Nanobody design against a PqqA binding protein

The target was a PqqA binding protein from Pseudomonadota, possibly a single domain of it: MGEPRRVAFDHSVPLSIAKYFRFQWEPAQNCHVLLYPEGMVKLPGSAGEIMKRVDGTKSLDSIVEALQSAFPEAPDLRADVVDFLEVAHGNGWIRPANAQ

The starting binder was a nanobody of 124 residues: QVQLVESGGGLVQAGGSLRLSCAASGFLAGAANIAWFRRAPGKEREFVAAILWVGDEIYYTDSVKGRFTISRDHAKNTVSLQMNSLRPEDTAVYYCARLSFRTRNVRESDVKYWGQGTRVTVSA

This is the structural model for those sequences.
């Protein structure tokens, strides 16, 4: 069983949350979540902050710039955001806005 | 820069308890994969426990199962290691470590950032 070979996405293309998921705040979990028919993915703290900015208008590079402005004391923010969004893309949570 | 600050170490008698805390700073502190490692005098650093952010998966090395409990406090962005029934062989410097988000196995080679360590001494 292998789903390892997702095509790397262009960091300059806008990103959106895949339509299979609904992004929202979940009071019972005290964090943001991605809801899907059989469950949810918890997005605690700054994972939720990243996903708030995955709105169909911002590329990975633009998301990094916005987060660097908002959290200037966070070291290695770009590396963390890239790692997070690549995991999110590999899991099918996000997609490039213009993907077919 | 990512900072990991351990606290809670000290001297305790065998059979006693200590609670270690790891305060993580940085943007993804609340969603980081966090592990505890330890280094006993004259030995190599070894894995103790980990908590992964997706699914809150928890792993322990065999020698601490049933005695140590790792937990995460999302409100405080801290990871704690409750150490009960301590033995002299648990004496070590304990390190908090942040792992890559892609980690599937917990190994020292998967550590991105190390804390400075907190010393635990268990006397007979």
């Amino acid at each position: 069983m292998g789903e390892p070979r997702r095509v790397a996405f262009d960091h300059s293309v806008p990103l959106s949350i895949a339509k299979y998921f609904r992004f929202q705040w979940e009071p019972a979990q005290n964090c943001h979540v991605l809801l899907y028919p059989e469950g949810m993915v918890k997005l605690p703290g700054s994972a939720g902050e990243i996903m708030k900015r995955v709105d169909g208008t911002k590329s990975l590079d633009s998301i990094v710039e916005a987060l660097q402005s908002a959290f200037p004391e966070a070291p290695d923010l770009r590396a963390d955001v890239v790692d997070f969004l690549e995991v999110a893309h590999g899991n099918g949570w996000i997609r490039p806005a213009n993907a077919q | 820069q990512v900072q990991l600050v351990e606290s809670g170490g000290g001297l305790v008698q065998a059979g006693g308890s200590l609670r270690l805390s790891c305060a993580a700073s940085g943007f993804l502190a609340g969603a980081a994969n966090i592990a505890w490692f330890r280094r006993a005098p004259g030995k190599e650093r070894e894995f103790v426990a980990a908590i992964l952010w997706v699914g809150d998966e928890i792993y322990y090395t065999d020698s601490v199962k049933g005695r140590f409990t790792i937990s995460r406090d999302h409100a405080k962005n801290t990871v704690s290691l409750q150490m009960n029934s301590l033995r002299p062989e648990d004496t070590a410097v304990y390190y908090c470590a942040r792992l890559s988000f892609r980690t599937r196995n917990v190994r020292e080679s998967d550590v991105k950032y190390w804390g400075q360590g907190t010393r635990v001494t268990v006397s007979a």

Residues are numbered sequentially along each chain, not by an antibody scheme. The site on the target offered a hydrophobic patch around I50, F71, L77 and V81, another around P44, F84, V87 and W93, and an acidic helical face bearing D80, D83 and E86. The binder met these mainly with its loops CDR1, CDR2 and CDR3, respectively.

All structures, and all verdicts on whether a change helped, hurt or preserved binding, were computed rather than measured. Each step altered the best design so far, called the incumbent.

1. The first step was A31T+L52K. A31 in CDR1 only grazed target P44 and A47, and L52 in CDR2 had no stable partner. Computed binding was essentially unchanged, so the starting design remained the incumbent. T31 rested against target A47 and binder V54 gained contact with target W93, while K52 found no partner. These additions apparently amounted to little.

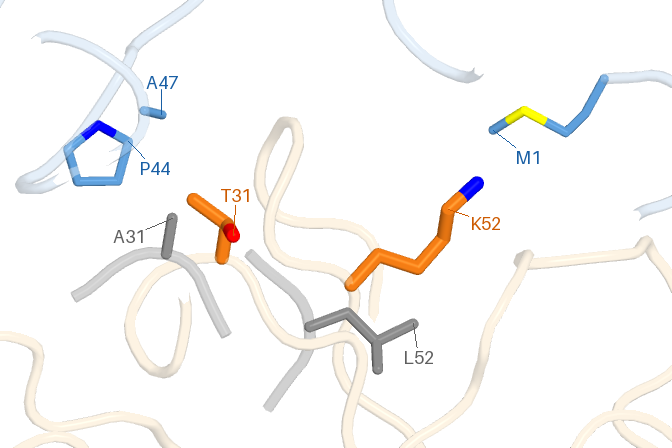
A31T+L52K near target M1, P44 and A47, with old side chains in gray, new ones in orange and target residues in blue. These views use one predicted model apiece and draw its polar contacts as dashes; some don't hold up in repeat predictions, and the text doesn't count them.

2. In F27V+A31F, both changes fell in CDR1. F27 lay against target S46, I50, L67, F71, A74, L77 and V81, with a backbone hydrogen bond to S46, whereas A31 hardly reached the target. The variant was a poorer predicted binder and was dropped. It could not be placed reliably on the target. Valine may have been too small to cover the patch, although added bulk at position 31 could also have contributed.

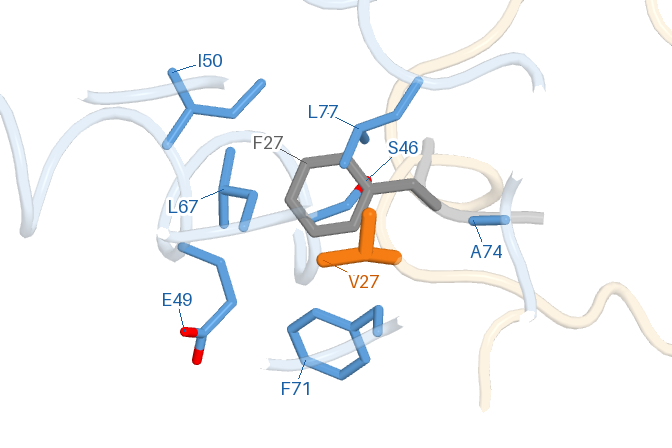
F27V among target S46, I50, L67, F71, A74 and L77.

3. F27N+R98H replaced the same phenylalanine along with a CDR3 arginine that formed a salt bridge with target D80. Computed binding went down sharply, and the incumbent stayed. No trustworthy arrangement of the complex emerged. A polar amide probably suited the hydrophobic patch badly, and histidine, shorter than arginine and mostly neutral, would be a weaker partner for aspartate.

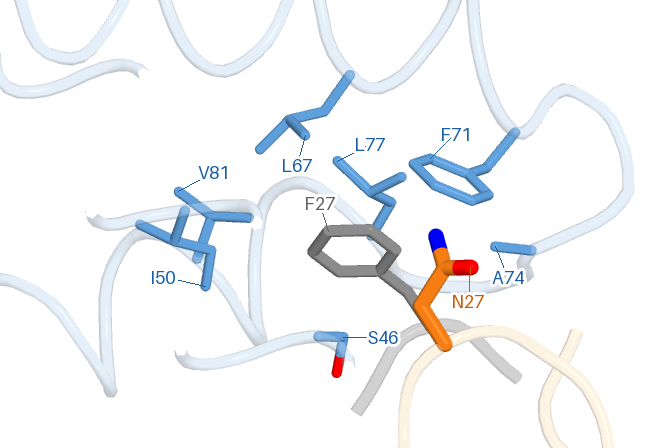
F27N overlaid on the incumbent's pose, with target I50, F71, L77 and V81.

4. Next came L28N+A31M+Y113N. L28 in CDR1 contacted target S46, A47, I50 and D80, A31 skimmed target P44 and A47, and Y113 in CDR3 hydrogen-bonded to target D76. The variant underperformed badly in silico and was discarded. Its contacts were uncertain. Loss of leucine's nonpolar surface was a plausible cause, but could not be separated from the longer side chain at 31 or the shorter one at 113.

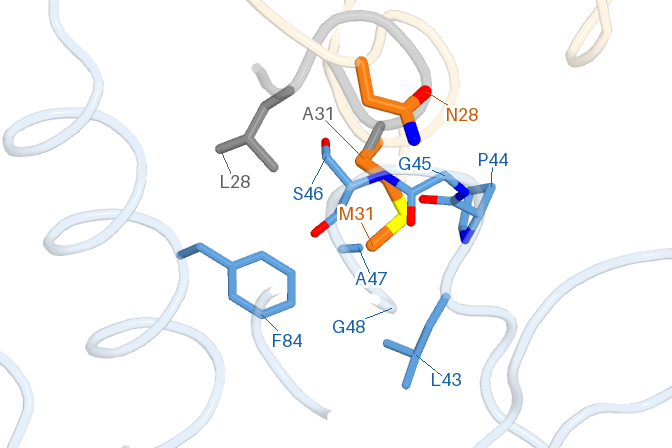
L28N+A31M superimposed on the incumbent's pose, near target P44, S46, A47 and F84.

5. L28H+R98Y exchanged the leucine beside target A47 and I50 and the arginine paired with target D80. The pair was predicted to diminish binding greatly and was not kept. Modelling gave no dependable binding geometry. Tyrosine cannot supply a positive charge, and histidine is more polar than leucine, so both charge pairing and hydrophobic contact may have suffered.

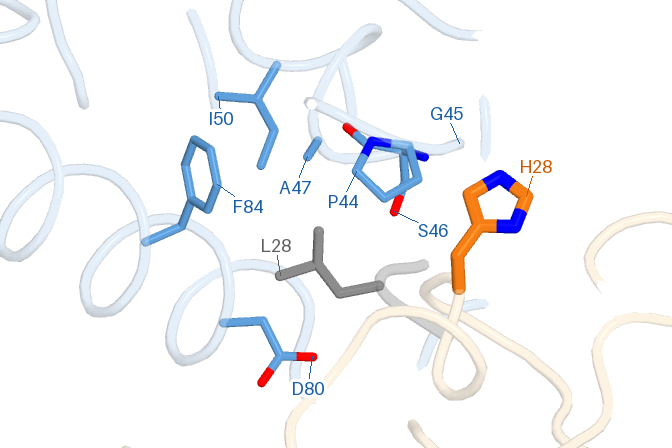
L28H placed on the incumbent's pose, beside target S46, A47, I50 and D80.

6. F27L+L28Q altered the adjacent CDR1 residues that shared target S46 and I50. The result was a far poorer predicted binder, leaving the incumbent in place. Its position on the target was unresolved. Keeping position 27 hydrophobic was not enough in this combination, perhaps because leucine lacked the ring's broad face, or because glutamine brought a polar group to a largely nonpolar surface.

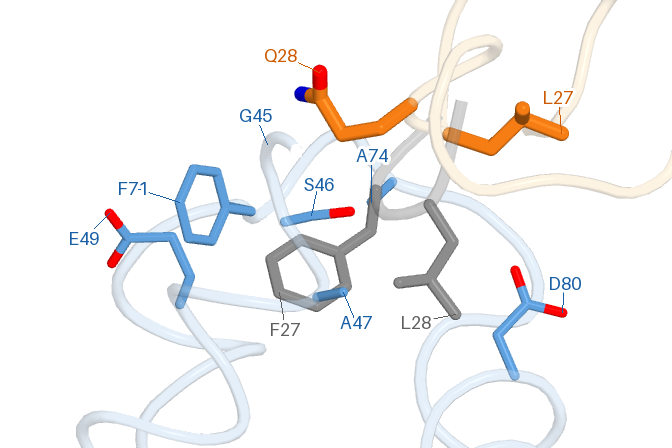
F27L+L28Q overlaid on the incumbent's pose, with target S46, A47, F71 and D80.

7. In G26T+F27Q+R98E, G26 had brushed target P75, F27 had covered the patch around target F71, and R98 had paired with target D80. Computed binding fell steeply, and none of the changes was retained. With no reliable complex to inspect, the reason could only be inferred. Glutamate would tend to repel the target's aspartate, compounding the loss of the aromatic ring.

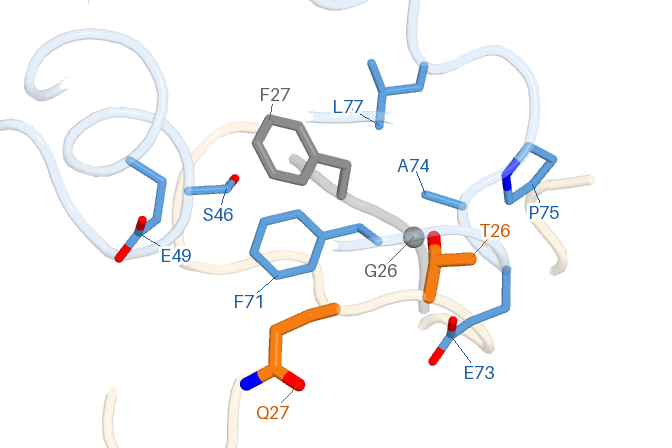
G26T+F27Q set onto the incumbent's pose, near target F71, A74, P75 and L77.

8. L28Y+R102N replaced the leucine next to target I50 and a CDR3 arginine that formed salt bridges with target D83 and E86. The variant underperformed by a wide margin in silico and was set aside. No convincing binding mode was found. Tyrosine may have been too bulky for leucine's place, while short, neutral asparagine could not offset the acidic helix's charge.

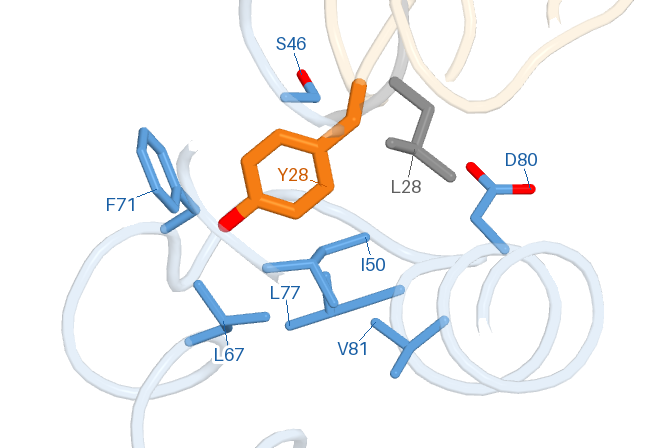
L28Y with target S46, I50, L77, D80 and V81.

9. F27D+G30A changed the ring lying against target I50, F71 and L77, together with a CDR1 glycine that just reached target P44. These changes were predicted to diminish binding severely and were rejected. The binder could not be positioned with confidence. Burying a carboxylate among hydrophobic groups is costly, particularly near an acidic helix, making F27D the likelier cause, though G30A was never tested alone.

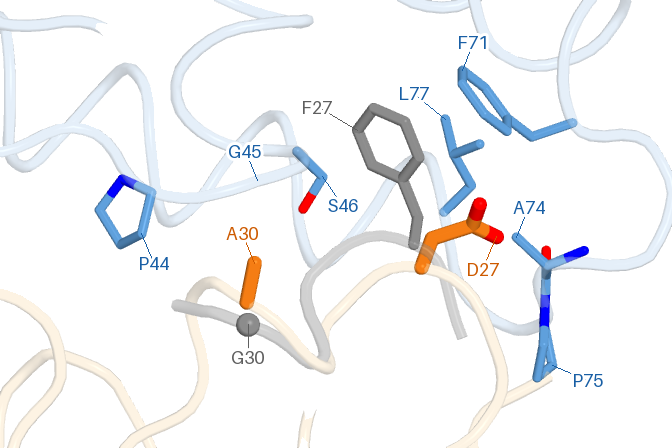
F27D+G30A superimposed on the incumbent's pose, with target P44, S46, F71 and L77.

10. F27Q+L28Y combined changes previously tried in different company, at residues that together spanned target A47, I50, F71 and V81. Computed binding again went far down, so the starting design remained the incumbent. The new contacts could not be established. Because all the charged residues were intact, this step, like step 6, suggested that salt bridges could not compensate for disrupting the hydrophobic CDR1 pair.

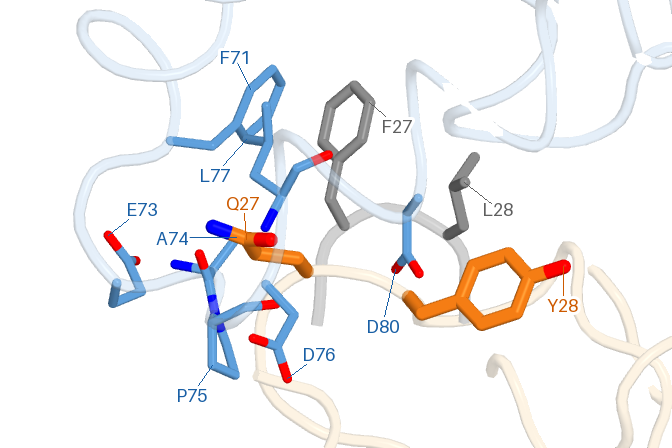
F27Q+L28Y placed on the incumbent's pose, beside target F71, A74, L77 and D80.

11. A31I+F101L involved residues in only glancing contact, A31 with target P44 and A47, and F101 in CDR3 with target D80, D83, F84 and V87. The pair was predicted to boost binding greatly, and the variant became the incumbent. I31 settled against target P44, A47 and F84, and L101 against target D83 and F84. Binder W53 gained a hydrogen bond to the backbone of target K42 and contact with target L43, while binder V54 reached target W93. Binder Q1, F27 and L28 lost touch with target P75, L67 and I50, respectively. Closer hydrophobic packing around target F84 probably outweighed those losses, though neither change could be credited alone.

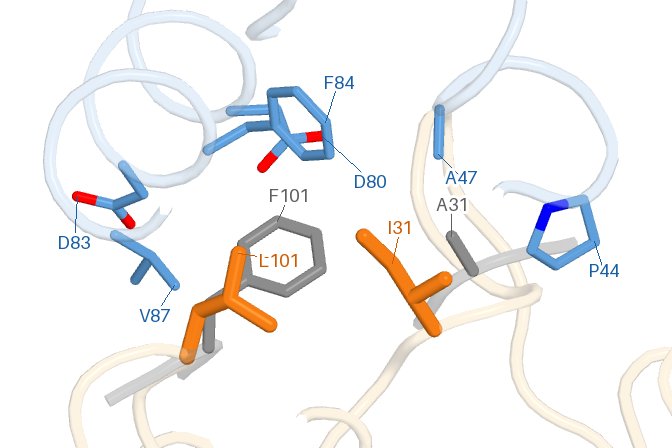
A31I+F101L with target P44, A47, D83, F84 and V87.

12. W53G+V54P+N105T was made on this new incumbent. In CDR2, W53 touched target L43, F84 and W93 and hydrogen-bonded to target K42, while V54 touched target W93. N105 in CDR3 lay against target M1. Computed binding went down, and the variant was dropped. P54 still met target W93, but G53 and T105 had no lasting contacts. Losing the large indole was the likeliest cost, even though binder F27 and L28 regained target L67 and I50.

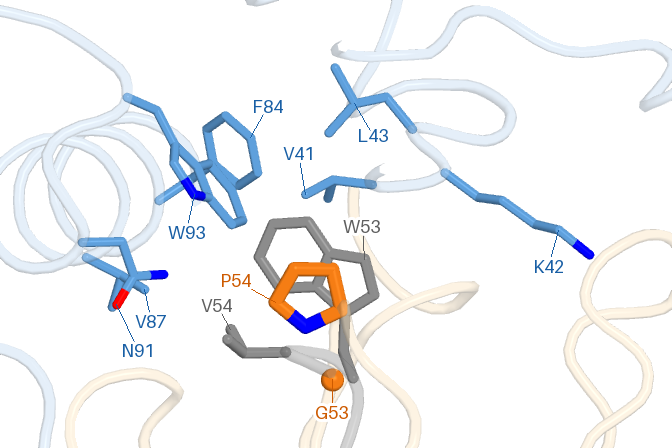
W53G+V54P facing target K42, L43, F84, V87 and W93.

13. V54P+I58T+N105S replaced the valine on target W93, a CDR2 isoleucine without a stable partner, and the asparagine on target M1. The variant performed about equally in silico, so the incumbent was retained. P54 kept the contact with target W93, T58 and S105 made none, and binder W53 traded target L43 for V87. Proline thus seemed tolerated, and the contact with target M1 dispensable.

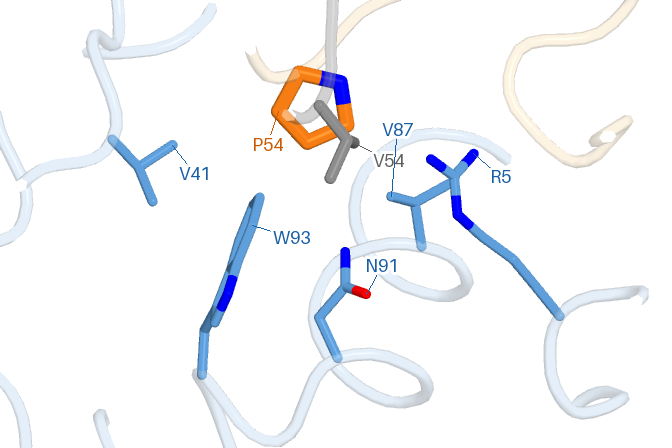
V54P near target V41, V87, N91 and W93.

14. V54P+E57I again replaced the valine beside target W93, now with a CDR2 glutamate that had no persistent contact. The variant was a better predicted binder and took over as incumbent. P54 lay on target W93, and I57 remained unengaged. Binder L28 gained contact with target A47 and I50 and a backbone hydrogen bond to target D80, while binder W53 lost target L43. Since proline had brought no net gain in step 13, removing a negative charge near an acidic target may have helped, but the contacts at the changed positions did not explain the result.

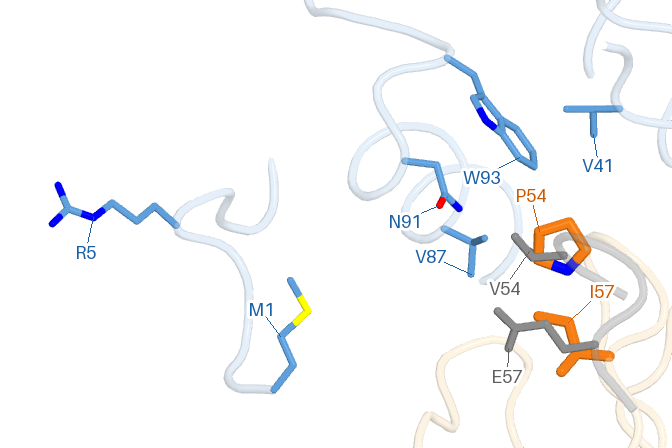
V54P+E57I with target M1, R5, V87 and W93.

15. In F27E+R102Y+Y113F, F27 had occupied the patch around target I50 and F71, with backbone hydrogen bonds to target S46 and D80. R102 had formed a salt bridge with target D83 and leaned on E86, while Y113 had scarcely reached target D76. Computed binding dropped sharply, and the incumbent stood. The binder adopted a different pose, with Y102 against target F84 and neither E27 nor F113 engaged. Putting a charge in place of the ring while removing a salt bridge probably made the earlier arrangement unfavorable.

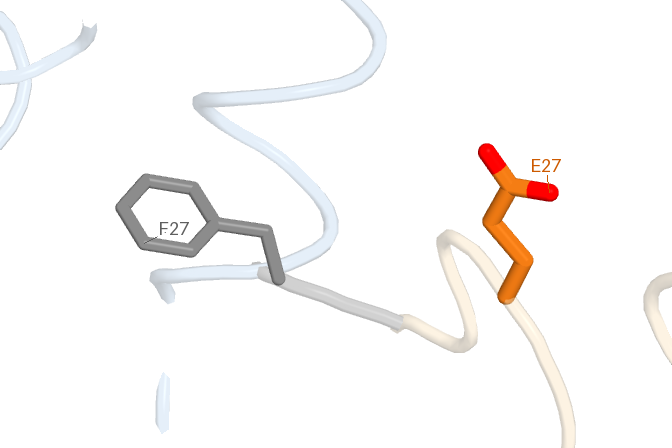
F27E with the old binder overlaid on the new pose, where no target residue is near enough to be drawn.

16. I31T+P54I+N105T changed the isoleucine on target P44 and F84, the proline on target W93, and an asparagine that by now had no steady partner. The variant was a much poorer predicted binder and was discarded. T31 kept target P44 but not F84, I54 still met target W93, and T105 stayed free. Binder L28 lost target A47 and its hydrogen bond to target D80, binder framework residue H74 lost target P44, and binder R102 came near the like charge of target R6. Weaker packing on target F84 was a plausible contributor, consistent with threonine showing no advantage over alanine in step 1, but losing proline's rigidity may also have mattered.

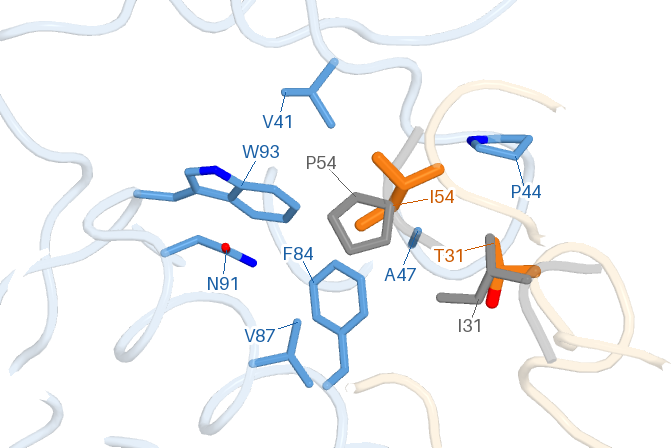
I31T+P54I among target P44, A47, F84, V87 and W93.

17. W53A+R98Q+K112G spanned CDR2 and CDR3. W53 contacted target F84, V87 and W93 and hydrogen-bonded to the backbone of target K42, while binder R98 and K112 formed salt bridges with target D80 and D83, respectively. The variant underperformed heavily in silico and was not carried forward. Its placement was too uncertain to assign contacts. It had presumably surrendered both hydrophobic coverage and attraction to the acidic helix.

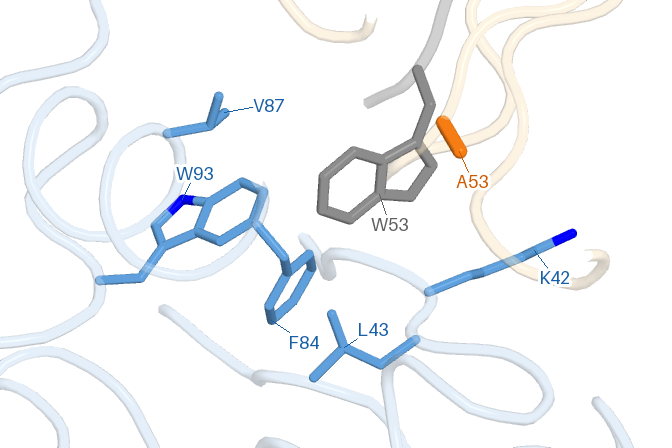
W53A beside target K42, L43, F84, V87 and W93.

18. L99F+S100P+T103A lay entirely in CDR3. S100 lightly touched target D83, and L99 and T103 had no consistent contacts. The set was predicted to boost binding and was adopted. P100 still only grazed target D83, and F99 and A103 remained unengaged. Elsewhere, binder K112 gained a salt bridge with target D80, and binder R102 packed against target D83. The backbone hydrogen bond of binder L28 moved from target D80 to S46, while binder F27 and W53 lost their hydrogen bonds to target S46 and K42. Direct contacts did not explain the gain, which may have reflected a stiffer or better shaped loop.

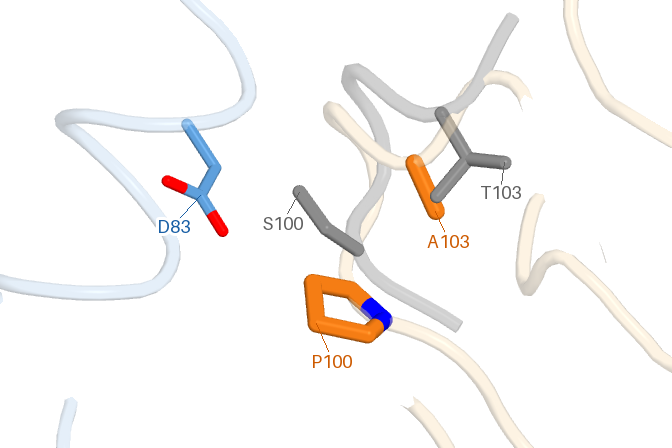
S100P+T103A near target D83.

The best design overall came from step 18 and carried A31I+V54P+E57I+L99F+S100P+F101L+T103A. It was a far better predicted binder than the start, with a confidently modelled interface.

Its sequence was: QVQLVESGGGLVQAGGSLRLSCAASGFLAGIANIAWFRRAPGKEREFVAAILWPGDIIYYTDSVKGRFTISRDHAKNTVSLQMNSLRPEDTAVYYCARFPLRARNVRESDVKYWGQGTRVTVSA

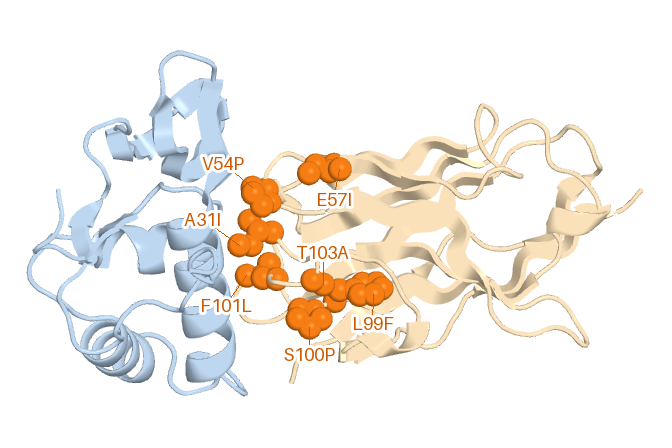
The whole final complex, with the target in pale blue, the binder in pale orange and side chains that differ from the start as orange spheres.

For this target, the predictions favored hydrophobic coverage of both patches, flanked by positive charge. On one side, that meant an aromatic binder F27 against target I50, F71, L77 and V81, with an aliphatic L28 against target A47 and I50. On the other, it meant the binder's aliphatic I31 and L101 and large aromatic W53 gathered around target F84. Binder W53 and a compact P54 also covered target V87 and W93, while framework H74 rested on target K42 and P44.

Along the acidic helix, the predictions favored long, basic side chains. Binder R102 paired with target E86 and binder K112 with target D80, which binder R98 had also engaged in earlier incumbents. Computed binding went down in variants that made binder position 27 smaller, polar or acidic, put a polar or bulky residue at 28, replaced I31 with threonine, truncated W53, or removed those positive charges. Since changes always came in groups, these individual preferences remain inferences. The predicted gains came from keeping the main anchors and changing the lightly engaged or free loop positions around them to suitably sized nonpolar residues.